Designing a nanobody against a helical face of a DNA alkylation repair protein

The target is a DNA alkylation repair protein from Bacteroidota, and the sequence used here may be one domain of it. The site lies on helices, and it poses a mixed chemical problem. Greasy and aromatic side chains offer a surface that rewards close hydrophobic packing, but acidic, basic and amide side chains sit among them and penalize a careless fit. A binder has to cover the first kind without stranding the second. The binder is a nanobody of 123 residues, numbered sequentially along the chain. Everything below, structures and outcomes alike, is computed; nothing has been measured in an assay.

Target sequence: MNTAELLYQSIQSLASPTELAWIVDKIKTDSKGLSLAFVMTPRQVSKTRVGNIPSWNWQNSTLDQLVRVYLLIQLAEKEDGKSRIETLFDTAEMNELVALYRALPVLPTPEIWLHRATDAVRSNMGPVFDAIAFGNPYPFQYFSELAWNQLVLKCIFNDKPIHLIEGLDERANQALANTLADFAHERWAAGRRVPSQVWRLIRNFQTDTKEQDLKRLAESADPNDQKAAELVLQNSPLEAWKVLEKEETAY

Starting nanobody sequence: QVQLVESGGGLVQAGGSLRLSCAASESLDLFFLMGWFRQAPGPEREFVATIYPFNDSTYYRNSVKGRFTISRDNAKNTVYLQMNNMKPEDTAVYYCAAQLFGLRLRPEYVDYWGQGTQVTVSS

The two are predicted to dock like this:
């Protein structure tokens, strides 16, 4: 079942009859009507919490957010849909940007939105950044290595849960590993721990200090440091790293 | 092409103050790191200050800490260096630098340099 069908099924199960009638009416309109409906969605559709949607990493979304993504899919199919979506980006407030960035991987010709996606990485609005960074395949599929490394390093600087980044292990690279080794040394010089998932990103790469760093982790009193060292030294499968993901659930 | 243009250099008496500006031709949020280097007579540019545009954290060379402040104005795409209680050893050409990626500003990783502005501190 494609993403639009899954979204519509979720909307049908959660929307009131009045809300569903509004949605069904708006998907029949032209691009101008769809653009207006996108903006007006929070006034017409509740913020009812959405549970898990199969094949979708959207946790803790609300019904109005789902409806916005669904309307964007419909808008993108219109002849002038690209132009209308550009205007929506230019005039969007925070919650509209969240919906726009969540929709990017499911719009037609996703590659044309790359400059918008990199703008989200630069955003000071946490929810906008989170919308591109987590559970979103767009950066994995379309970012340059430079843009990818900027995304990951910004997450680490802001103590965000990097294990939620789609494609994290597949996009690991030598330049990122070198920078993260330096990051680890600066954290240690400041008397702070390094988040365990950093070692996941270094594991398959050589750095100047890797042997010394792993020894320090193995000798640490912290059991997560010890486990990270073990996982690297034993060349453990990626699944084994899941035991360390609990570390990143707190702010 | 990104351009960085410094201004605000000049002559100042010891103990005085000066504010340097660096106007960027692009949004400051493009850069992971921005900051200042300086070059006195001699071979090397030395690090002065860094700002991280995405969270406004800052980092300073120890010899300027407490006297110099780096800041930014996103609306003007401009980074500032406020230099207070200046000393003769602060005399140098000051260069604005922008770096697209990395942990710290390092001359070999800087992607864009300004042209430099002369600062002279007289005794």
């Amino acid at each position: 079942m494609n993403t639009a069908e899954l979204l519509y099924q979720s909307i049908q199960s959660l929307a009131s009859p009045t809300e569903l009638a509004w949605i069904v009416d708006k998907i029949k309109t032209d691009s101008k009507g769809l653009s207006l409906a996108f903006v007006m969605t929070p006034r017409q559709v509740s913020k009812t919490r959405v549970g898990n949607i199969p094949s979708w990493n959207w946790q803790n979304s609300t019904l109005d957010q789902l409806v916005r993504v669904y309307l964007l899919i419909q808008l993108a199919e219109k002849e002038d849909g690209k132009s209308r979506i550009e205007t929506l980006f230019d005039t969007a407030e925070m919650n509209e940007l969240v919906a726009l960035y969540r929709a990017l991987p499911v719009l037609p010709t996703p590659e044309i939105w790359l400059h918008r996606a990199t703008d989200a990485v630069r955003s000071n609005m946490g929810p906008v950044f989170d919308a591109i960074a987590f559970g979103n395949p767009y950066p994995f599929q379309y970012f340059s290595e430079l843009a990818w490394n900027q995304l990951v390093l910004k997450c680490i600087f802001n103590d965000k849960p990097i294990h939620l980044i789609e494609g994290l292990d597949e996009r690991a690279n030598q330049a990122l590993a070198n920078t993260l080794a330096d990051f680890a040394h600066e954290r240690w010089a400041a008397g702070r721990r390094v988040p365990s998932q950093v070692w996941r990103l270094i594991r398959n790469f050589q750095t100047d200090t890797k042997e010394q760093d792993l020894k320090r982790l193995a000798e640490s009193a912290d059991p997560n440091d010890q486990k990270a060292a073990e996982l690297v030294l034993q060349n453990s499968p990626l699944e084994a790293w899941k035991v360390l993901e609990k570390e990143e659930t707190a702010y | 092409q990104v351009q960085l243009v410094e201004s605000g250099g000049g002559l100042v008496q010891a103990g005085g103050s000066l504010r340097l500006s660096c106007a960027a031709s692009e949004s400051l949020d493009l850069f992971f790191l921005m900051g200042w280097f300086r070059q006195a007579p001699g071979p090397e540019r030395e690090f002065v200050a860094t700002i991280y545009p995405f969270n406004d954290s800052t980092y300073y060379r120890n010899s300027v800490k407490g006297r110099f402040t780096i800041s930014r104005d996103n609306a003007k795409n401009t980074v500032y260096l406020q230099m207070n209680n200046m000393k003769p050893e602060d005399t140098a050409v000051y260069y604005c630098a922008a770096q697209l990626f990395g942990l710290r500003l390092r001359p070999e990783y800087v992607d864009y340099w300004g042209q430099g502005t002369q600062v002279t501190v007289s005794s």

On the target, the hydrophobic part of the site includes L146, L153, F157, L176 and F183. Around it lie the acids D182 and E186, the bases R122 and K154, and the amides N149 and Q150. The starting nanobody is modelled with three loops on this surface. In CDR1, D29 meets R122, and F32 lies against L153, K154 and F157. In CDR2, Y52 and F54 both reach F157, and F54 also touches K154. CDR3 supplies the rest: L100 and F101 cover the region around L146, L103 sits among F157, D182, F183 and E186, and R104 forms a salt bridge with E186. This design is the first incumbent, the design against which a mutation is judged.

Trial 1 makes the mutation F101T in CDR3. In the incumbent, F101 packs against the target's L146, N149, Q150, L153 and T179. The variant is expected to be a weaker binder, and the incumbent stays. The model does not settle on a position for T101, so its new contacts are unknown. A likely reason is that threonine, smaller and more polar than phenylalanine, cannot cover the same hydrophobic area.

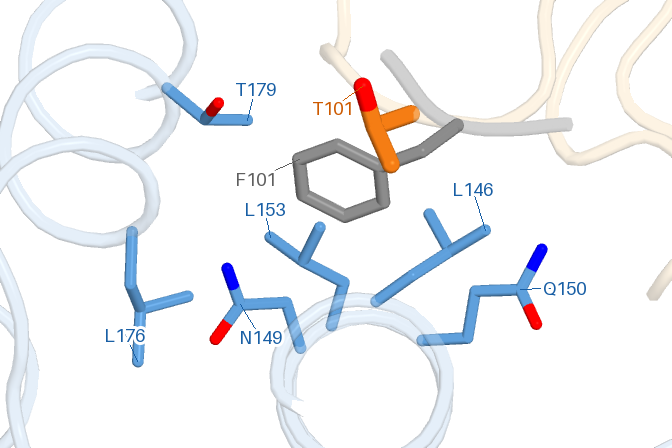
F101T in CDR3, with the target's L146, N149, Q150, L153, L176 and T179; the old side chain is gray, the new one orange and the target's residues blue. Each close-up shows one of several predicted models, with close polar atoms joined by dashes; the text follows the consensus of the predictions, so the two can differ.

Trial 2 joins two mutations, F32I/L103F. F32 in CDR1 touches L153, K154 and F157, while L103 in CDR3 touches F157, D182, F183 and E186. The pair is expected to be a stronger binder than the incumbent and replaces it. I32 now packs against Q150 and K154, F103 keeps all four of the contacts made by L103, and the backbone of L30 gains a hydrogen bond to Q150. A phenyl ring at 103 may suit the aromatic F157 and F183, but the trial does not separate the two mutations.

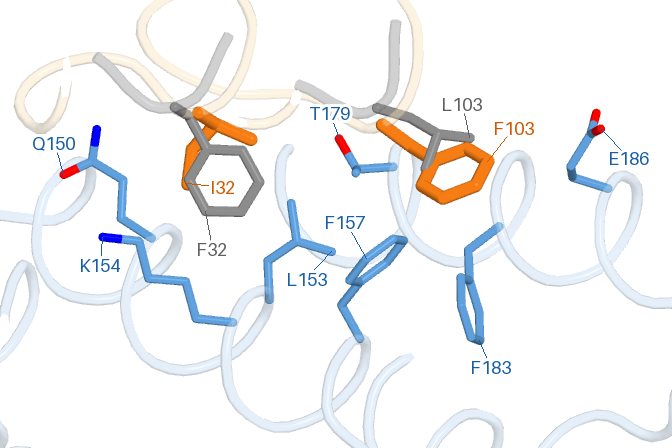
F32I/L103F, with the target's Q150, L153, K154, F157, T179, F183 and E186.

Trial 3 makes the mutation G102V, between two CDR3 residues that pack on the target. G102 itself makes only slight contact with L153 and T179. With valine there, the design is expected to be a much weaker binder, and the incumbent is kept. No reliable placement of V102 emerges from the model. The probable cause is size: glycine has no side chain, and the loop may have no room for one here.

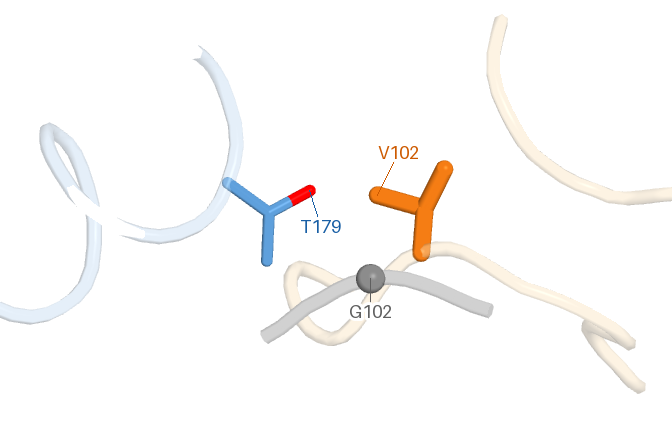
G102V, the variant laid onto the earlier design's pose, with the target's T179.

Trial 4 places two positive charges in CDR2 with N55K/Y59R. In the incumbent, N55 grazes F157 and Y59 grazes E186. The double variant is expected to be a weaker binder, so the incumbent stands. Yet its modelled contacts look richer: K55 packs against F157 and forms a salt bridge with D159, and R59 forms one with E186. The contacts therefore do not explain the result, and the trial does not show which mutation is responsible.

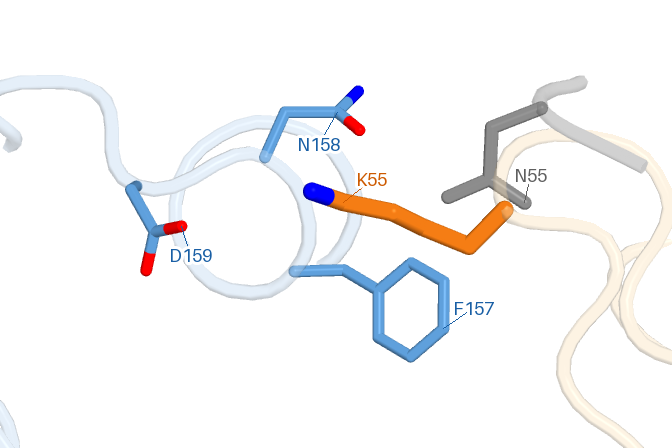
N55K in CDR2, with the target's F157, N158 and D159.

Trial 5 returns to position 102 with G102A, the smallest side chain that can replace glycine. The old residue is the same G102, lightly touching L153 and T179. Again the prediction is a large loss: the variant is expected to be a much weaker binder and is not carried forward. A102 has no dependable position in the model. That even a methyl group costs so much is consistent with very little spare room at this point.

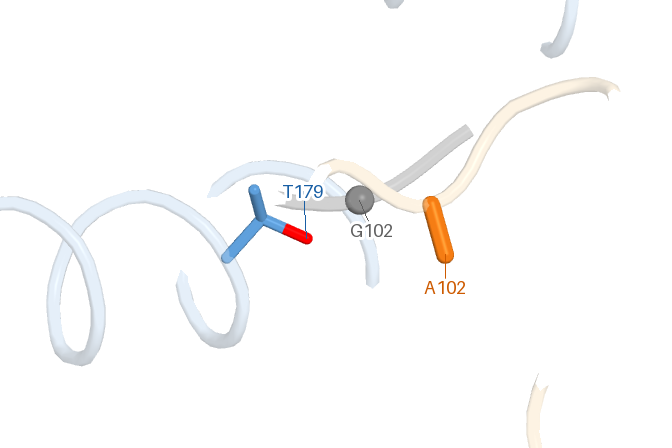
G102A, the variant laid onto the earlier design's pose, with the target's T179.

Trial 6 combines F54Y in CDR2 with L100Q in CDR3. F54 packs against K154 and F157; L100 packs against L146, and its backbone makes a hydrogen bond to Q150. Compared with the incumbent, F54Y/L100Q is expected to be a much weaker binder, and it is dropped. Neither new side chain is placed with confidence. Both mutations add polarity where the old residue packs through a hydrocarbon surface, which may be the cost, though its division between the two positions is unknown.

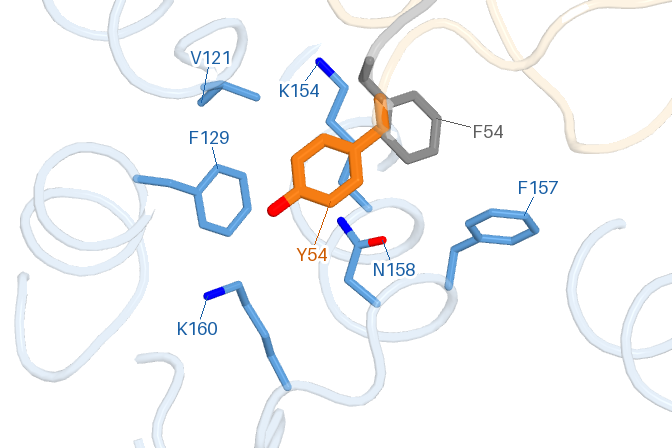
F54Y in CDR2, the variant laid onto the earlier design's pose, with the target's V121, F129, K154, F157, N158 and K160.

Trial 7 tests S57Y/L100S. S57 in CDR2 has no lasting contact with the target, whereas L100 packs against L146 and bonds to Q150 through its backbone. The outcome is another large drop: the pair is expected to be a much weaker binder, and the incumbent remains. The model leaves both Y57 and S100 without a trustworthy position. Serine is small and polar, so a loss of hydrophobic cover over L146 is a plausible contributor, but the effect of S57Y cannot be separated from it.

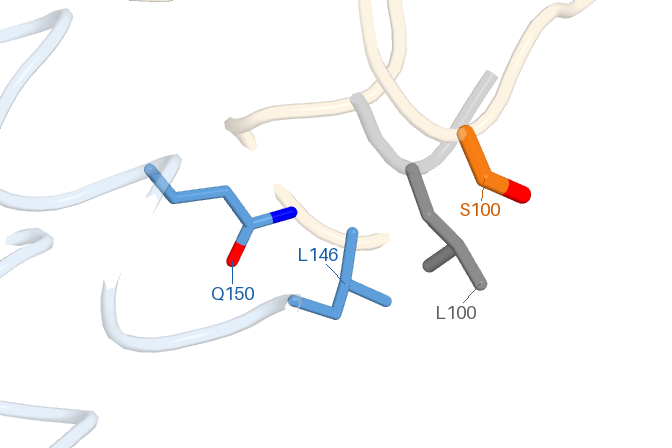
L100S in CDR3, with the target's L146 and Q150.

Trial 8 makes the mutation Y52F in CDR2, which removes one hydroxyl group. Y52 packs against F157. The variant is expected to be a stronger binder than the incumbent and takes its place. F52 still packs against F157, and R104 in CDR3 now packs against D182 and forms a salt bridge with it. Phenylalanine is less polar than tyrosine, which may suit a position whose only modelled partner is an aromatic ring.

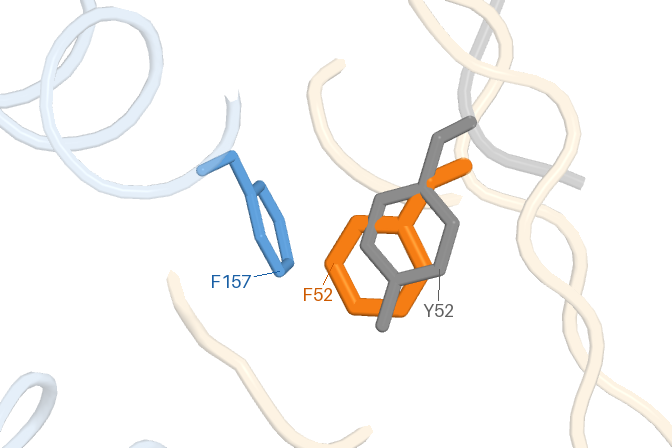
Y52F in CDR2, with the target's F157.

Trial 9 enlarges the aromatic side chain at position 103 with F103W. F103 packs against F157, D182, F183 and E186. The tryptophan variant is expected to be a weaker binder, and the incumbent holds. W103 keeps those four contacts and adds L153, so the contact list alone does not account for the loss. The larger side chain may simply fit less comfortably than phenylalanine.

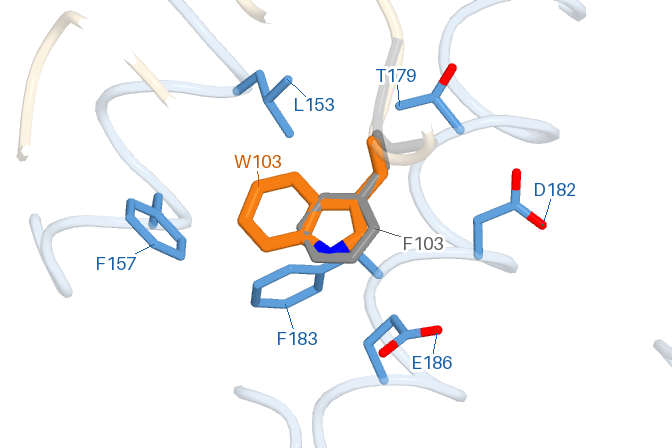
F103W in CDR3, with the target's L153, F157, T179, D182, F183 and E186.

Trial 10 removes a charge with R104S. R104 packs against D182 and holds a salt bridge with it. Without the arginine, the design is expected to be a much weaker binder, and the mutation is rejected. S104 has no settled position in the model. The likely reason is electrostatic: serine is short and uncharged, so it cannot replace the salt bridge to the target's acid.

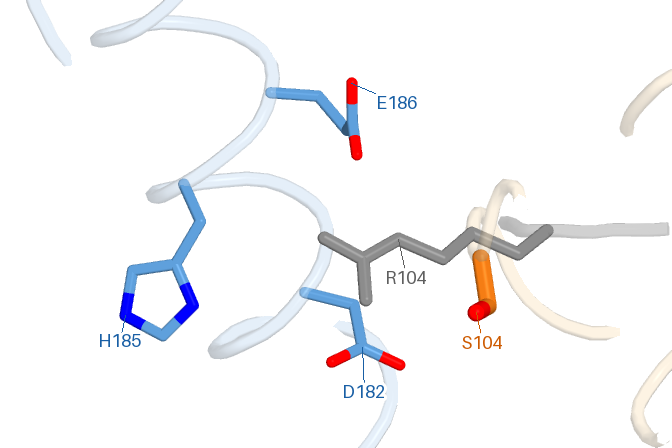
R104S in CDR3, with the target's D182, H185 and E186.

Trial 11 puts phenylalanine back at position 32 and trims position 57, as I32F/S57A. I32 packs against Q150 and K154; S57 has no lasting target contact. The pair is expected to be a much weaker binder than the incumbent, which stays. F32 packs against Q150, L153 and F157 but no longer K154, and A57 is as free of the target as S57 is. The loss may come from the bulkier ring at 32, but these two mutations together cannot prove it.

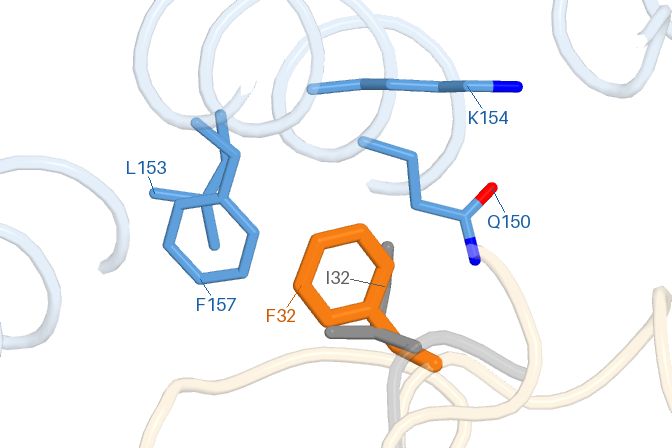
I32F in CDR1, with the target's Q150, L153, K154 and F157.

Trial 12 makes the mutation N55D in CDR2, where N55 lightly touches F157 and N158. The substitution exchanges a neutral amide for an acid of nearly the same size. It is expected to be a much weaker binder, and the incumbent is retained. D55 is not placed reliably. Since size barely changes, the added negative charge is the natural suspect, although the contacts do not show what it disturbs.

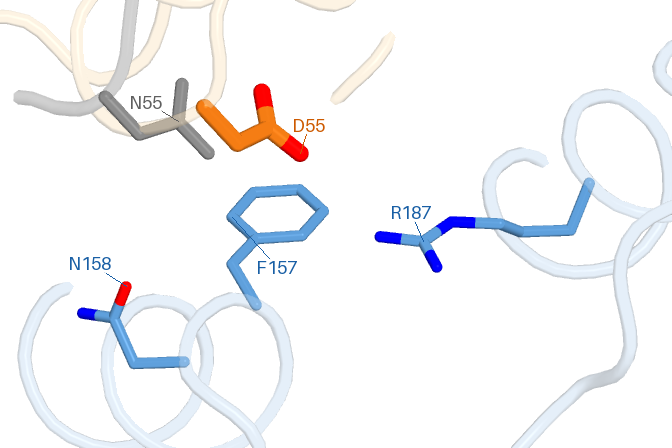
N55D in CDR2, with the target's F157, N158 and R187.

Trial 13 tests I32F alone, again replacing an isoleucine that packs against Q150 and K154. On its own, this mutation is expected to give a much weaker binder, so the incumbent stays and isoleucine remains at 32. F32 touches Q150, L153 and K154, one residue more than I32 does. Elsewhere, however, F103 and R104 both lose their packing on D182, and the R104 salt bridge disappears. The larger ring may thus gain local contact at the expense of CDR3.

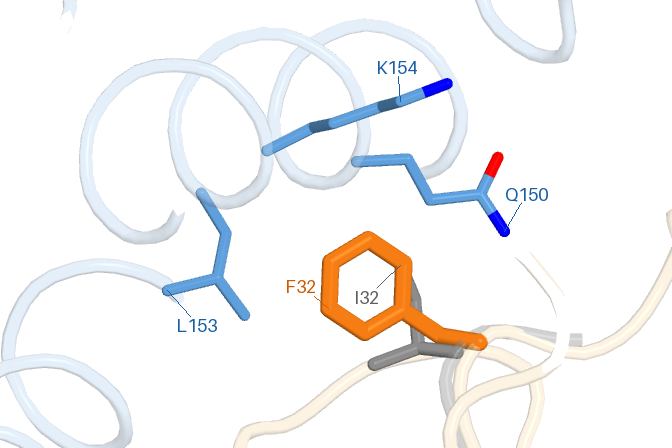
I32F in CDR1, with the target's Q150, L153 and K154.

Trial 14 makes the mutation G102D, placing a charged side chain where G102 lightly touches L153 and T179. The variant is expected to be a much weaker binder, and glycine is kept. D102 has no confident position. Valine, alanine and aspartate differ in size and polarity but share the presence of a side chain, so its mere bulk is the simplest common explanation.

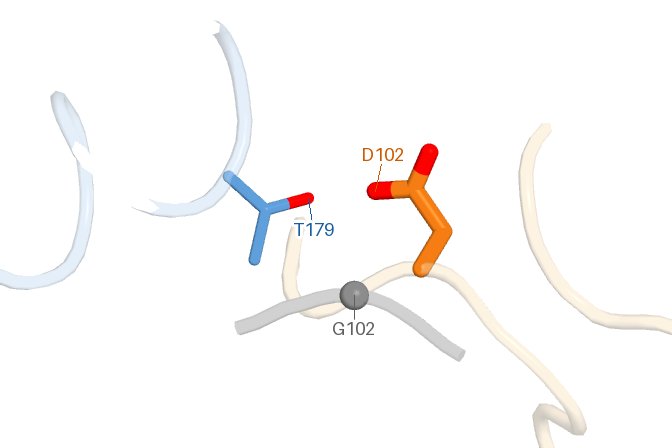
G102D, the variant laid onto the earlier design's pose, with the target's T179.

Trial 15 pairs F54H with Y59V, both in CDR2. F54 packs against K154 and F157, and Y59 makes slight contact with E186. Here too the incumbent survives, as F54H/Y59V is expected to be a much weaker binder. The model gives neither H54 nor V59 a firm position. Histidine is more polar than phenylalanine and may pack less well against F157, but the share due to Y59V is unknown.

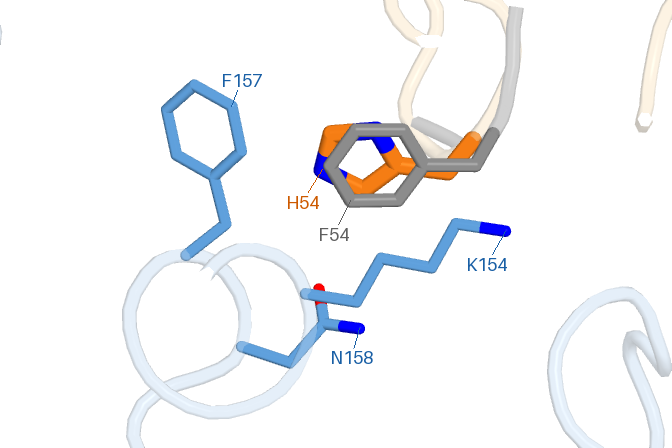
F54H in CDR2, the variant laid onto the earlier design's pose, with the target's K154, F157 and N158.

Trial 16 moves away from the contact surface with Y109E, late in CDR3. Y109 has no lasting contact with the target. The variant is expected to be a stronger binder and becomes the incumbent. E109 does not touch the target either, so the contacts offer no explanation, and any effect must be indirect.

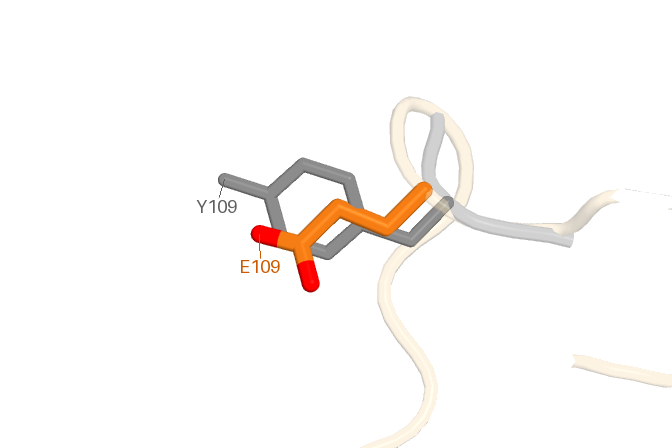
Y109E in CDR3, where no target residue is close enough to be drawn.

Trial 17 makes the mutation F52W in CDR2, where F52 packs against F157. The tryptophan variant is expected to be a weaker binder, and F52 stays. W52 has no lasting contact with the target, and Y59 loses its packing on E186. The larger side chain probably does not fit where phenylalanine does.

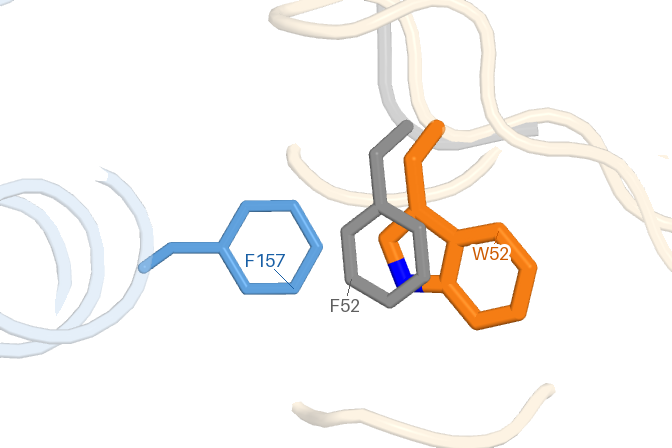
F52W in CDR2, with the target's F157.

The overall best design is therefore the one from trial 16. It carries F32I, Y52F, L103F and Y109E, and it is expected to be a far stronger binder than the starting nanobody.

Final nanobody sequence: QVQLVESGGGLVQAGGSLRLSCAASESLDLFILMGWFRQAPGPEREFVATIFPFNDSTYYRNSVKGRFTISRDNAKNTVYLQMNNMKPEDTAVYYCAAQLFGFRLRPEEVDYWGQGTQVTVSS

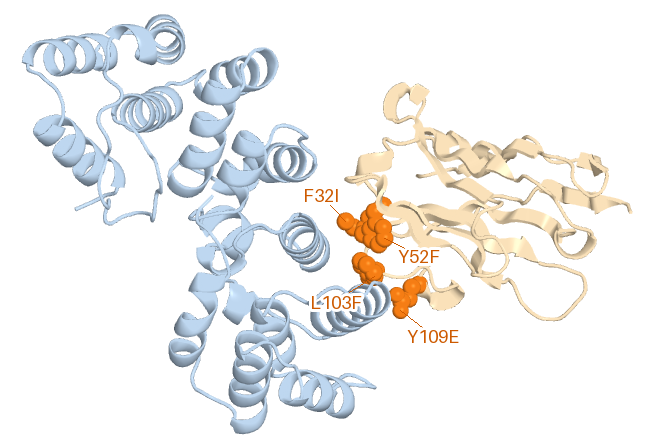
The whole final complex, with the target in pale blue, the binder in pale orange and the side chains that differ from the start as orange spheres.

Taken together, the predictions favor a binder that meets this target with hydrophobic side chains of the right size, backed by a few well-placed charges. In CDR3, F101 should stay a large aromatic, since threonine alone is unfavorable, and phenylalanine at 103 is preferred to tryptophan; its advantage over leucine is seen only together with F32I. L100 is best left hydrophobic, though both polar replacements came with a second mutation. G102 should remain glycine, as three different side chains each fail there alone. R104 should keep its positive charge for D182, and R106, which is untested, also forms a salt bridge with that acid in the final model.

In CDR1, isoleucine at 32 is favored over phenylalanine, while D29, packed against R122, is untested. In CDR2, position 52 calls for phenylalanine, not tyrosine or tryptophan, against F157. F54 appears to want the same plain aromatic character, but tyrosine and histidine were tried there only in pairs. N55 should not become an acid, and the lysine and arginine pair at 55 and 59 shows that extra salt bridges do not guarantee a better prediction. The separate roles of S57 and Y59 remain open. Glutamate at 109 is favored for reasons the contacts do not reveal. What the predictions advise against, then, is polarity in the hydrophobic core, any side chain at 102, and added bulk where a smaller residue already fits.